# Notebook: nanobody swaps against an N-acetyltransferase

The target is an N-acetyltransferase from Uruburuella.

Target sequence: MRNIQHQPEQHRFALMKDDEEIGYIEYRQNNGGWEITETRIMPDFRGQSLARLLVDHVISEADRQGLAISASCDYAEEVLARSGRG

Starting nanobody, numbered sequentially: QVQLQESGGGLVQPGGSLRLSCAASGLTSSNSIMGWFRQAPGKEREFVAMIVWFSGGTDYADSVKGRFTISRDNGKNTVYLQMDSLKPEDTAVYYCAASDNFRFYYEEAESYDSWGQGTQVTVSS

Folding the sequences together gives this model.
Amino acid sequence: MRNIQHQPEQHRFALMKDDEEIGYIEYRQNNGGWEITETRIMPDFRGQSLARLLVDHVISEADRQGLAISASCDYAEEVLARSGRG
Amino acid sequence: QVQLQESGGGLVQPGGSLRLSCAASGLTSSNSIMGWFRQAPGKEREFVAMIVWFSGGTDYADSVKGRFTISRDNGKNTVYLQMDSLKPEDTAVYYCAASDNFRFYYEEAESYDSWGQGTQVTVSS
Repeated sequence: MRNIQHQPEQHRFALMKDDEEIGYIEYRQNNGGWEITETRIMPDFRGQSLARLLVDHVISEADRQGLAISASCDYAEEVLARSGRG
Repeated sequence: QVQLQESGGGLVQPGGSLRLSCAASGLTSSNSIMGWFRQAPGKEREFVAMIVWFSGGTDYADSVKGRFTISRDNGKNTVYLQMDSLKPEDTAVYYCAASDNFRFYYEEAESYDSWGQGTQVTVSS
């Protein structure tokens, strides 16, 4: 079963499959929001659109908290641009 | 208040196809997610598929991946479940579900705030 864990003291979201971490986002807190700095899916789980789902979740959580969101990693920049949030 | 109405259920032979629709009204958040769950007699409601409204991102239960496709029509506030290569074990009442935000445990029914009434899908020779 997949779920996403926010680890706020580590500035990180972990994508979990059962008890195994299979991907993550790292972010930096900046003036008024979050900047996604890295998006990674473990090699065995790539090709399943999981990176997009993870970025989508982080966008949703930032919106829920009223935080601005931006990205400095290529993948997350592309997702934000397509979602009109970049 | 989100209101959901399913349609498209019915009787189909093994190997056949059906397309379920879920019309939504009252969606107020661009962060909404919608999903499909199913419940066979005597079993708990189980996750089938979900879609993130603003982006179109999706996930599927392993048991249906490659056979079922969730999609959306933003102009009509409607979500679809295309079900191909149907098997007798797909027989269940299918429920449309929605949440106003993308929850951590999106495969759990408890993460969804609104539900439709269900539509019966029967796969039988």

Every structure, contact and binding effect described here was computed, and none was measured at the bench.

## 1. F104->L

The starting nanobody was the first reference. F104 sits in CDR3, the third binding loop, and this mutant ranked worse than the reference. Leucine is also greasy but smaller, and it has no aromatic ring. Neither version settled into a trustworthy position on the target, so the contacts could not explain the drop. The reference kept F104.

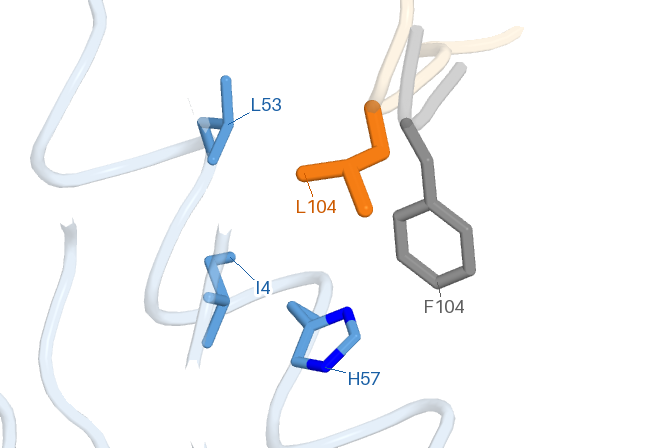
Close-up of F104->L, with the old side chain in gray, the new one in orange and target residues I4, L53 and H57 in blue; the old binder is laid onto the new pose. These views use one predicted model apiece and draw its polar contacts as dashes; some don't hold up in repeat predictions, and the text doesn't count them.

## 2. V52->N and F104->I

This mutant paired a swap in CDR2, the second loop, with one in CDR3. Its predicted affinity was lower than the reference's. V52->N replaced a greasy side chain with a polar one, while F104->I exchanged a ring for a branched chain. The placement was unclear before and after, and the two swaps came together, so neither could be blamed. Both were dropped.

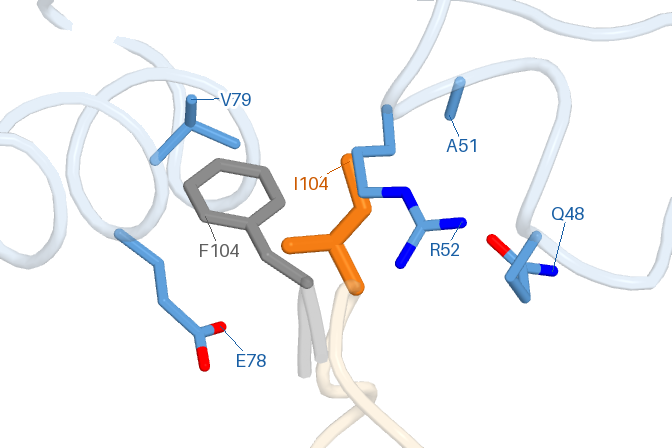
Close-up of F104->I, the old binder laid onto the new pose, with target residues Q48, A51, R52, E78 and V79.

## 3. Y105->H

Y105, in CDR3, became histidine, and the mutant came out behind in the prediction. Histidine keeps an aromatic ring, but a smaller one, and it lacks tyrosine's hydroxyl. That loss of size may have mattered, though no dependable contacts were modelled for either residue. The reference stayed unchanged.

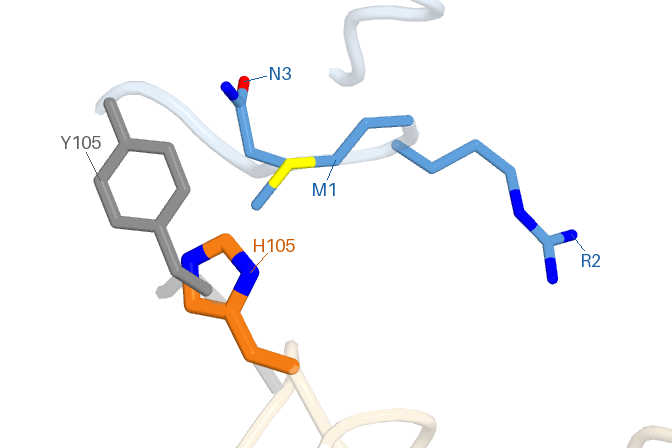
Close-up of Y105->H, with target residues M1, R2 and N3.

## 4. Y105->V

At the same CDR3 position, valine also ranked worse than the reference. This swap removed the ring and the hydroxyl together, leaving a short, greasy side chain. Its smaller reach is a possible reason, but the model gave no firm binding position from which to check it. Y105 was retained.

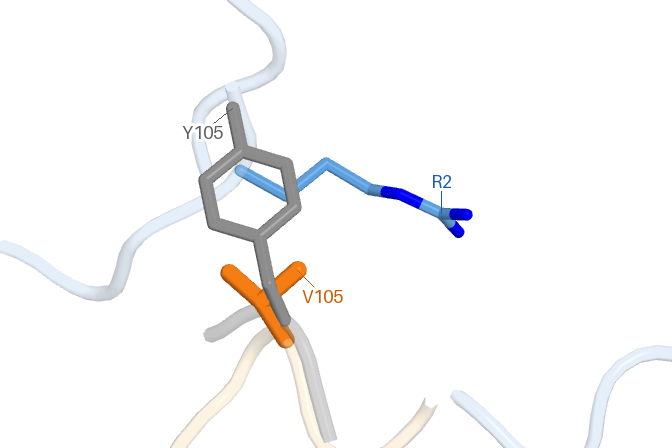
Close-up of Y105->V, the old binder laid onto the new pose, with target residue R2.

## 5. E108->Q

E108 lies near the end of CDR3. With glutamine there, predicted affinity fell. The two side chains are almost the same size, so the main change was the loss of a negative charge, which suggests that the charge was useful. What it might have been facing could not be read, because both placements were uncertain. The glutamate stayed.

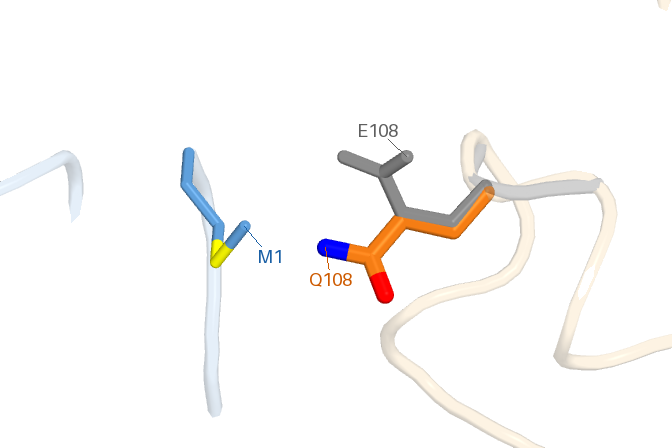
Close-up of E108->Q, the old binder laid onto the new pose, with target residue M1.

## 6. G57->V

This CDR2 swap gave a mutant that ranked lower than the reference. Glycine has no side chain, whereas valine is bulky and branched close to the backbone. The added bulk may have crowded the loop or stiffened it. Once again the modelled complexes were too unsettled to show which, and G57 was kept.

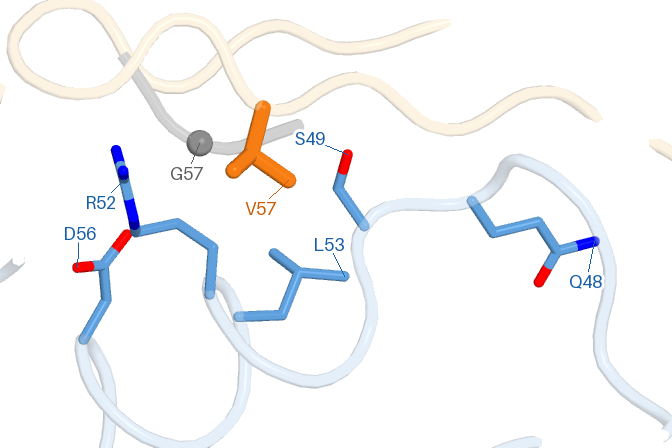
Close-up of G57->V, with target residues Q48, S49, R52, L53 and D56.

## 7. S55->G and T58->A

Both swaps fell in CDR2, and together they ranked better than the reference. The starting contacts had been unreadable. In the new model, the backbone of binder G55 hydrogen-bonded to target R52, while A58 lay only lightly against target S49, L50 and L53. Smaller side chains may have let the loop sit closer, but the pair was not separated, so the credit is shared. Both swaps were carried forward in the new reference.

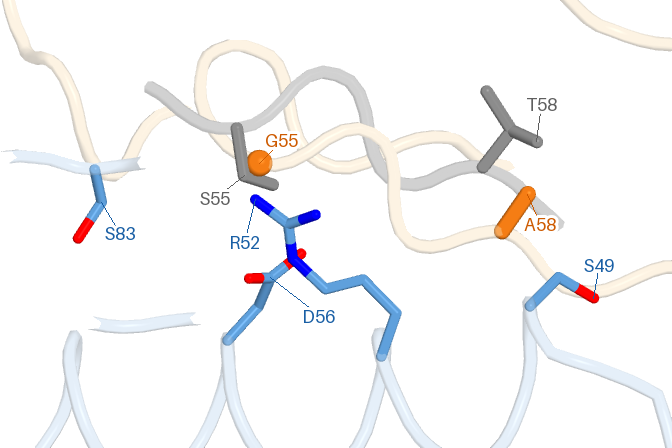
Close-up of S55->G and T58->A, with target residues S49, R52, D56 and S83.

## 8. F102->N

F102, in CDR3, became asparagine, and predicted affinity fell by a large margin. In the reference, the phenylalanine nestled against target I4, L53, D56, H57 and S60. The mutant had no reliable placement, so none of those contacts could be counted on. Asparagine is smaller and polar, and it probably could not replace the greasy surface of the ring. F102 remained.

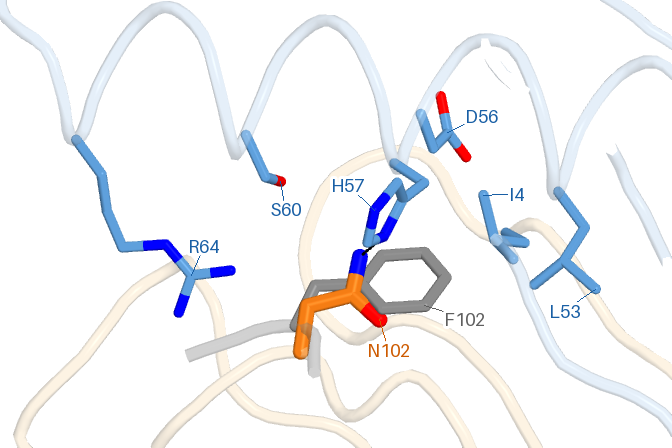
Close-up of F102->N, with target residues I4, L53, D56, H57, S60 and R64.

## 9. Y105->L

Leucine at CDR3 position 105 ranked far worse than the reference. Y105 had been resting against target N3, and with leucine the modelled placement became unreliable. Leucine is greasy but has neither ring nor hydroxyl, so greasiness alone was probably not enough here. The reference kept its tyrosine.

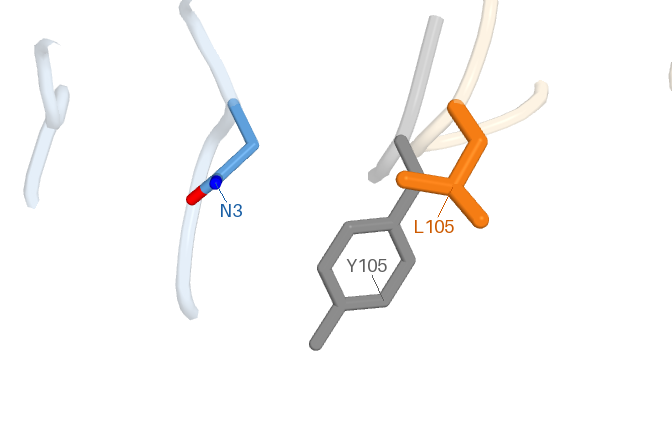
Close-up of Y105->L, with target residue N3.

## 10. F102->Y

This was the gentlest swap possible at F102, adding one hydroxyl to the ring, yet the mutant came out far behind in the prediction. The phenylalanine's contacts with target I4, L53, D56, H57 and S60 gave way to an uncertain placement. Since the ring itself was kept, the extra polar group was probably unwelcome in this spot. F102 stayed in place.

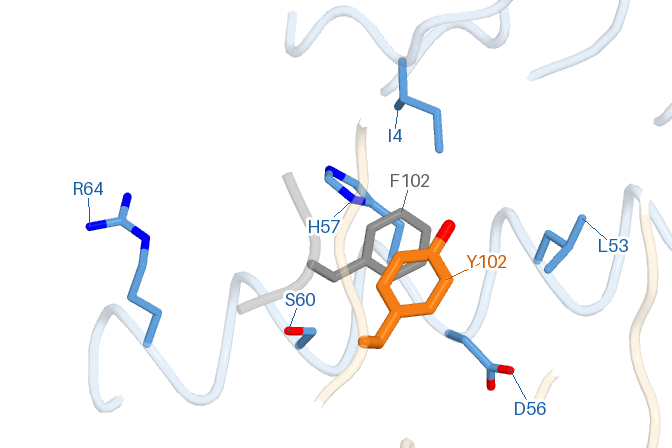
Close-up of F102->Y, with target residues I4, L53, D56, H57, S60 and R64.

## 11. S30->Y

S30 is in CDR1, the first loop. Swapping it for tyrosine left predicted affinity about level with the reference. The serine had made only a glancing contact with target R85, and the larger tyrosine found no lasting contact at all. The position probably lay too far out on the edge to matter much. The swap was not carried forward.

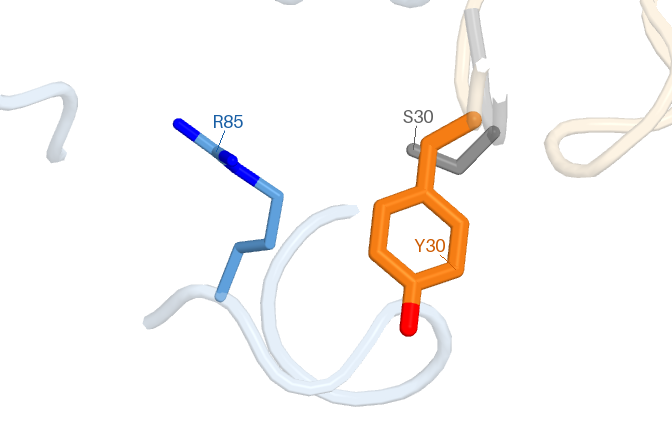
Close-up of S30->Y, with target residue R85.

## 12. F54->A and F102->T

This double mutant, with one swap in CDR2 and one in CDR3, ranked far worse. In the reference, F54 lay against target S83, and F102 filled its place beside I4, L53, D56, H57 and S60 of the target. Both swaps removed an aromatic ring, and the placement was no longer dependable. Loss of greasy surface is the likely reason, but this mutant cannot show how much F54 contributed. Neither swap was kept.

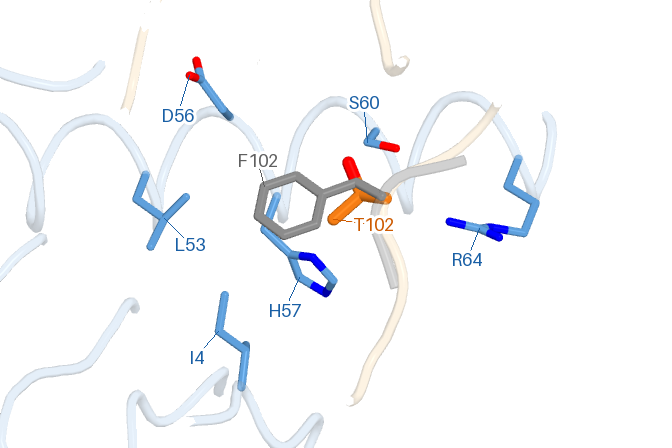
Close-up of F102->T, the mutant laid onto the earlier design's pose, with target residues I4, L53, D56, H57, S60 and R64.

## 13. G56->H and E108->R

Here a CDR2 glycine became histidine while a CDR3 glutamate became arginine, and predicted affinity was far lower. G56 had brushed target R52 and D56, and E108 had sat against target M1. The mutant lost any clear placement. One swap added bulk and the other reversed a charge; either could have done the harm, and the pair does not separate them. The reference was left as it was.

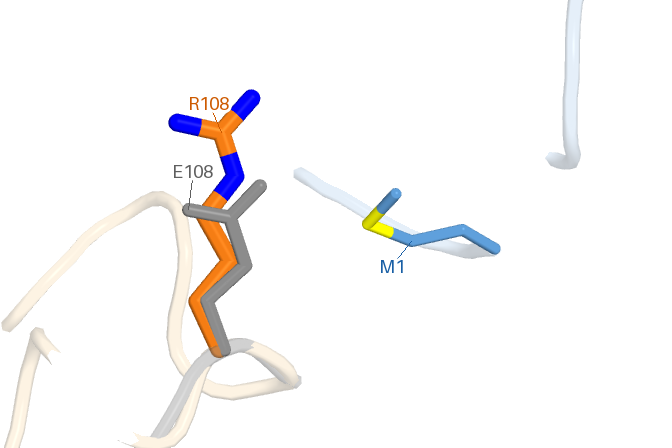
Close-up of E108->R, the mutant laid onto the earlier design's pose, with target residue M1.

## 14. E107->G

E107, in CDR3, became glycine, with almost no change in predicted affinity. The glutamate had touched target M1 and R2, and its side chain had hydrogen-bonded to the backbone of R2. Glycine kept only a slight contact with R2. Since so much was lost at so little cost, the glutamate's contacts probably added little overall. The reference kept E107 all the same.

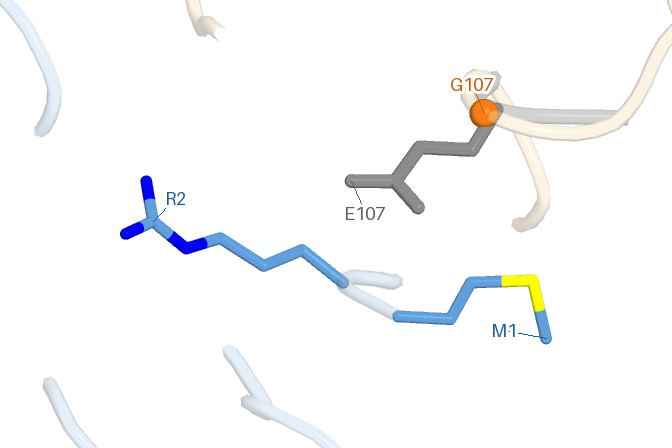
Close-up of E107->G, with target residues M1 and R2.

## 15. F104->S

Serine at CDR3 position 104 ranked far better than the reference. Phenylalanine had lain against target I4 and H57, while the backbones of binder residue 104 and target I4 were hydrogen-bonded. Serine kept that backbone link, and its side chain added a hydrogen bond to the backbone of I4. Neighboring F102 lost its contact with I4. A small polar side chain able to form this bond probably suited the spot better than a greasy ring. F104->S was carried forward in the new reference.

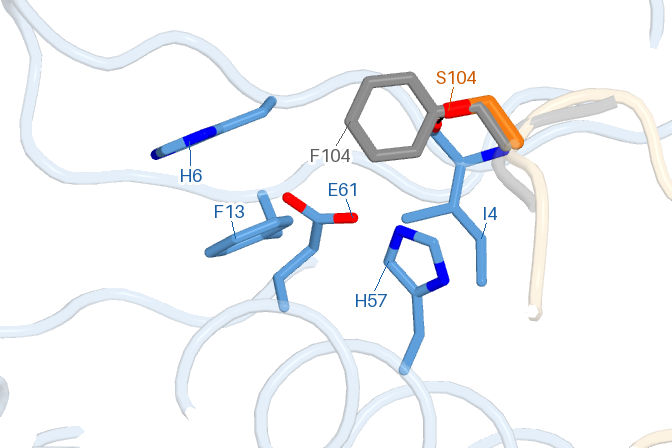
Close-up of F104->S, with target residues I4, H6, F13, H57 and E61.

## 16. G55->A and Y105->N

This mutant combined a CDR2 swap with a CDR3 swap, and it ranked worse than the reference. A55 kept the backbone hydrogen bond to target R52 and gained a contact with target D56. N105, however, only grazed target N3, where Y105 had rested firmly, and neighboring Y106 also lost its contact with N3. The smaller, ringless asparagine is the likelier cause, though the pair leaves that unproven. Both swaps were dropped.

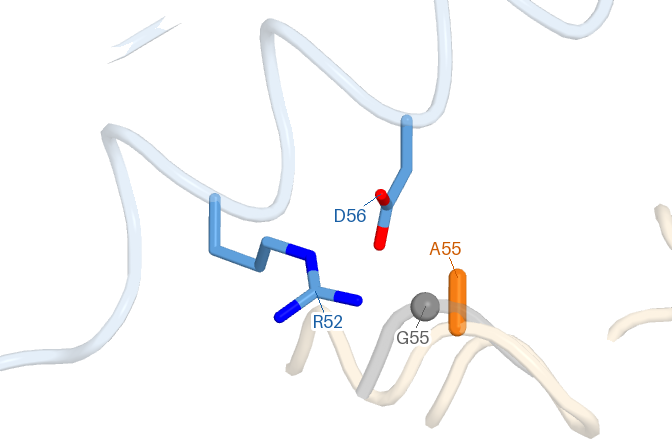
Close-up of G55->A, with target residues R52 and D56.

## 17. E107->S

With serine in place of E107, predicted affinity rose above the reference's. Serine's side chain still hydrogen-bonded to the backbone of target R2 and touched that residue, but the glutamate's contact with M1 was gone. Nearby, Y105 gained a contact with target M1, and Y106 gained one with L15. The shorter side chain may have made room for these tyrosines while keeping the hydrogen bond. E107->S was carried forward.

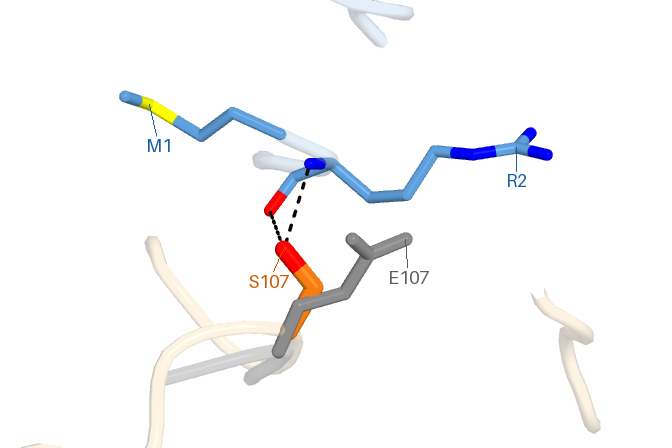
Close-up of E107->S, with target residues M1 and R2.

## The resulting design

The last mutant was the best overall, and it ranked far better than the starting nanobody. It carries S55->G, T58->A, F104->S and E107->S. Its modelled interface is held with moderate confidence.

Final nanobody: QVQLQESGGGLVQPGGSLRLSCAASGLTSSNSIMGWFRQAPGKEREFVAMIVWFGGGADYADSVKGRFTISRDNGKNTVYLQMDSLKPEDTAVYYCAASDNFRSYYSEAESYDSWGQGTQVTVSS

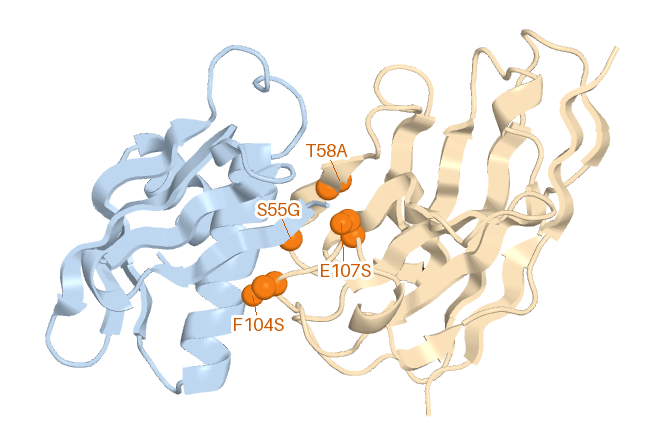
The whole final complex, with the target in pale blue, the binder in pale orange and the side chains that differ from the start as orange spheres.

## What this target wants from a binder

The predictions favor a CDR3 that is greasy at one point and small and polar at others. Binder F102 belongs against target L53, D56, H57 and S60. Asparagine and tyrosine each failed there alone, so the site appears to want a plain aromatic ring without a hydroxyl. Position 105 favors tyrosine, which reaches target M1 and N3: histidine, valine and leucine all ranked worse, as did asparagine in a pair. Y106, never swapped, touches R2, N3, I4, L15 and L53.

Position 104 favors serine, which outranked phenylalanine; leucine also did poorly there, as did isoleucine in a pair. At 107, serine ranked better than glutamate, while glycine had merely matched it in an earlier reference. At 108, a negative charge looks worth keeping, since neutral glutamine ranked worse.

In CDR2, the predictions favor compactness. G57 should stay small, and its backbone hydrogen-bonds to target D56. G55 and A58 arrived together, so their separate value is unknown. F54 meets target S83, but its worth was never isolated.

The target's basic R2 and K17 call for acidic partners: binder D59 forms a salt bridge with R2, and D62 with both. Binder K65 places a like charge near R2, though it also hydrogen-bonds to target Q48. In CDR1, N31 hydrogen-bonds to target D63. These charged and CDR1 contacts come from the final model alone, as no swap tested them.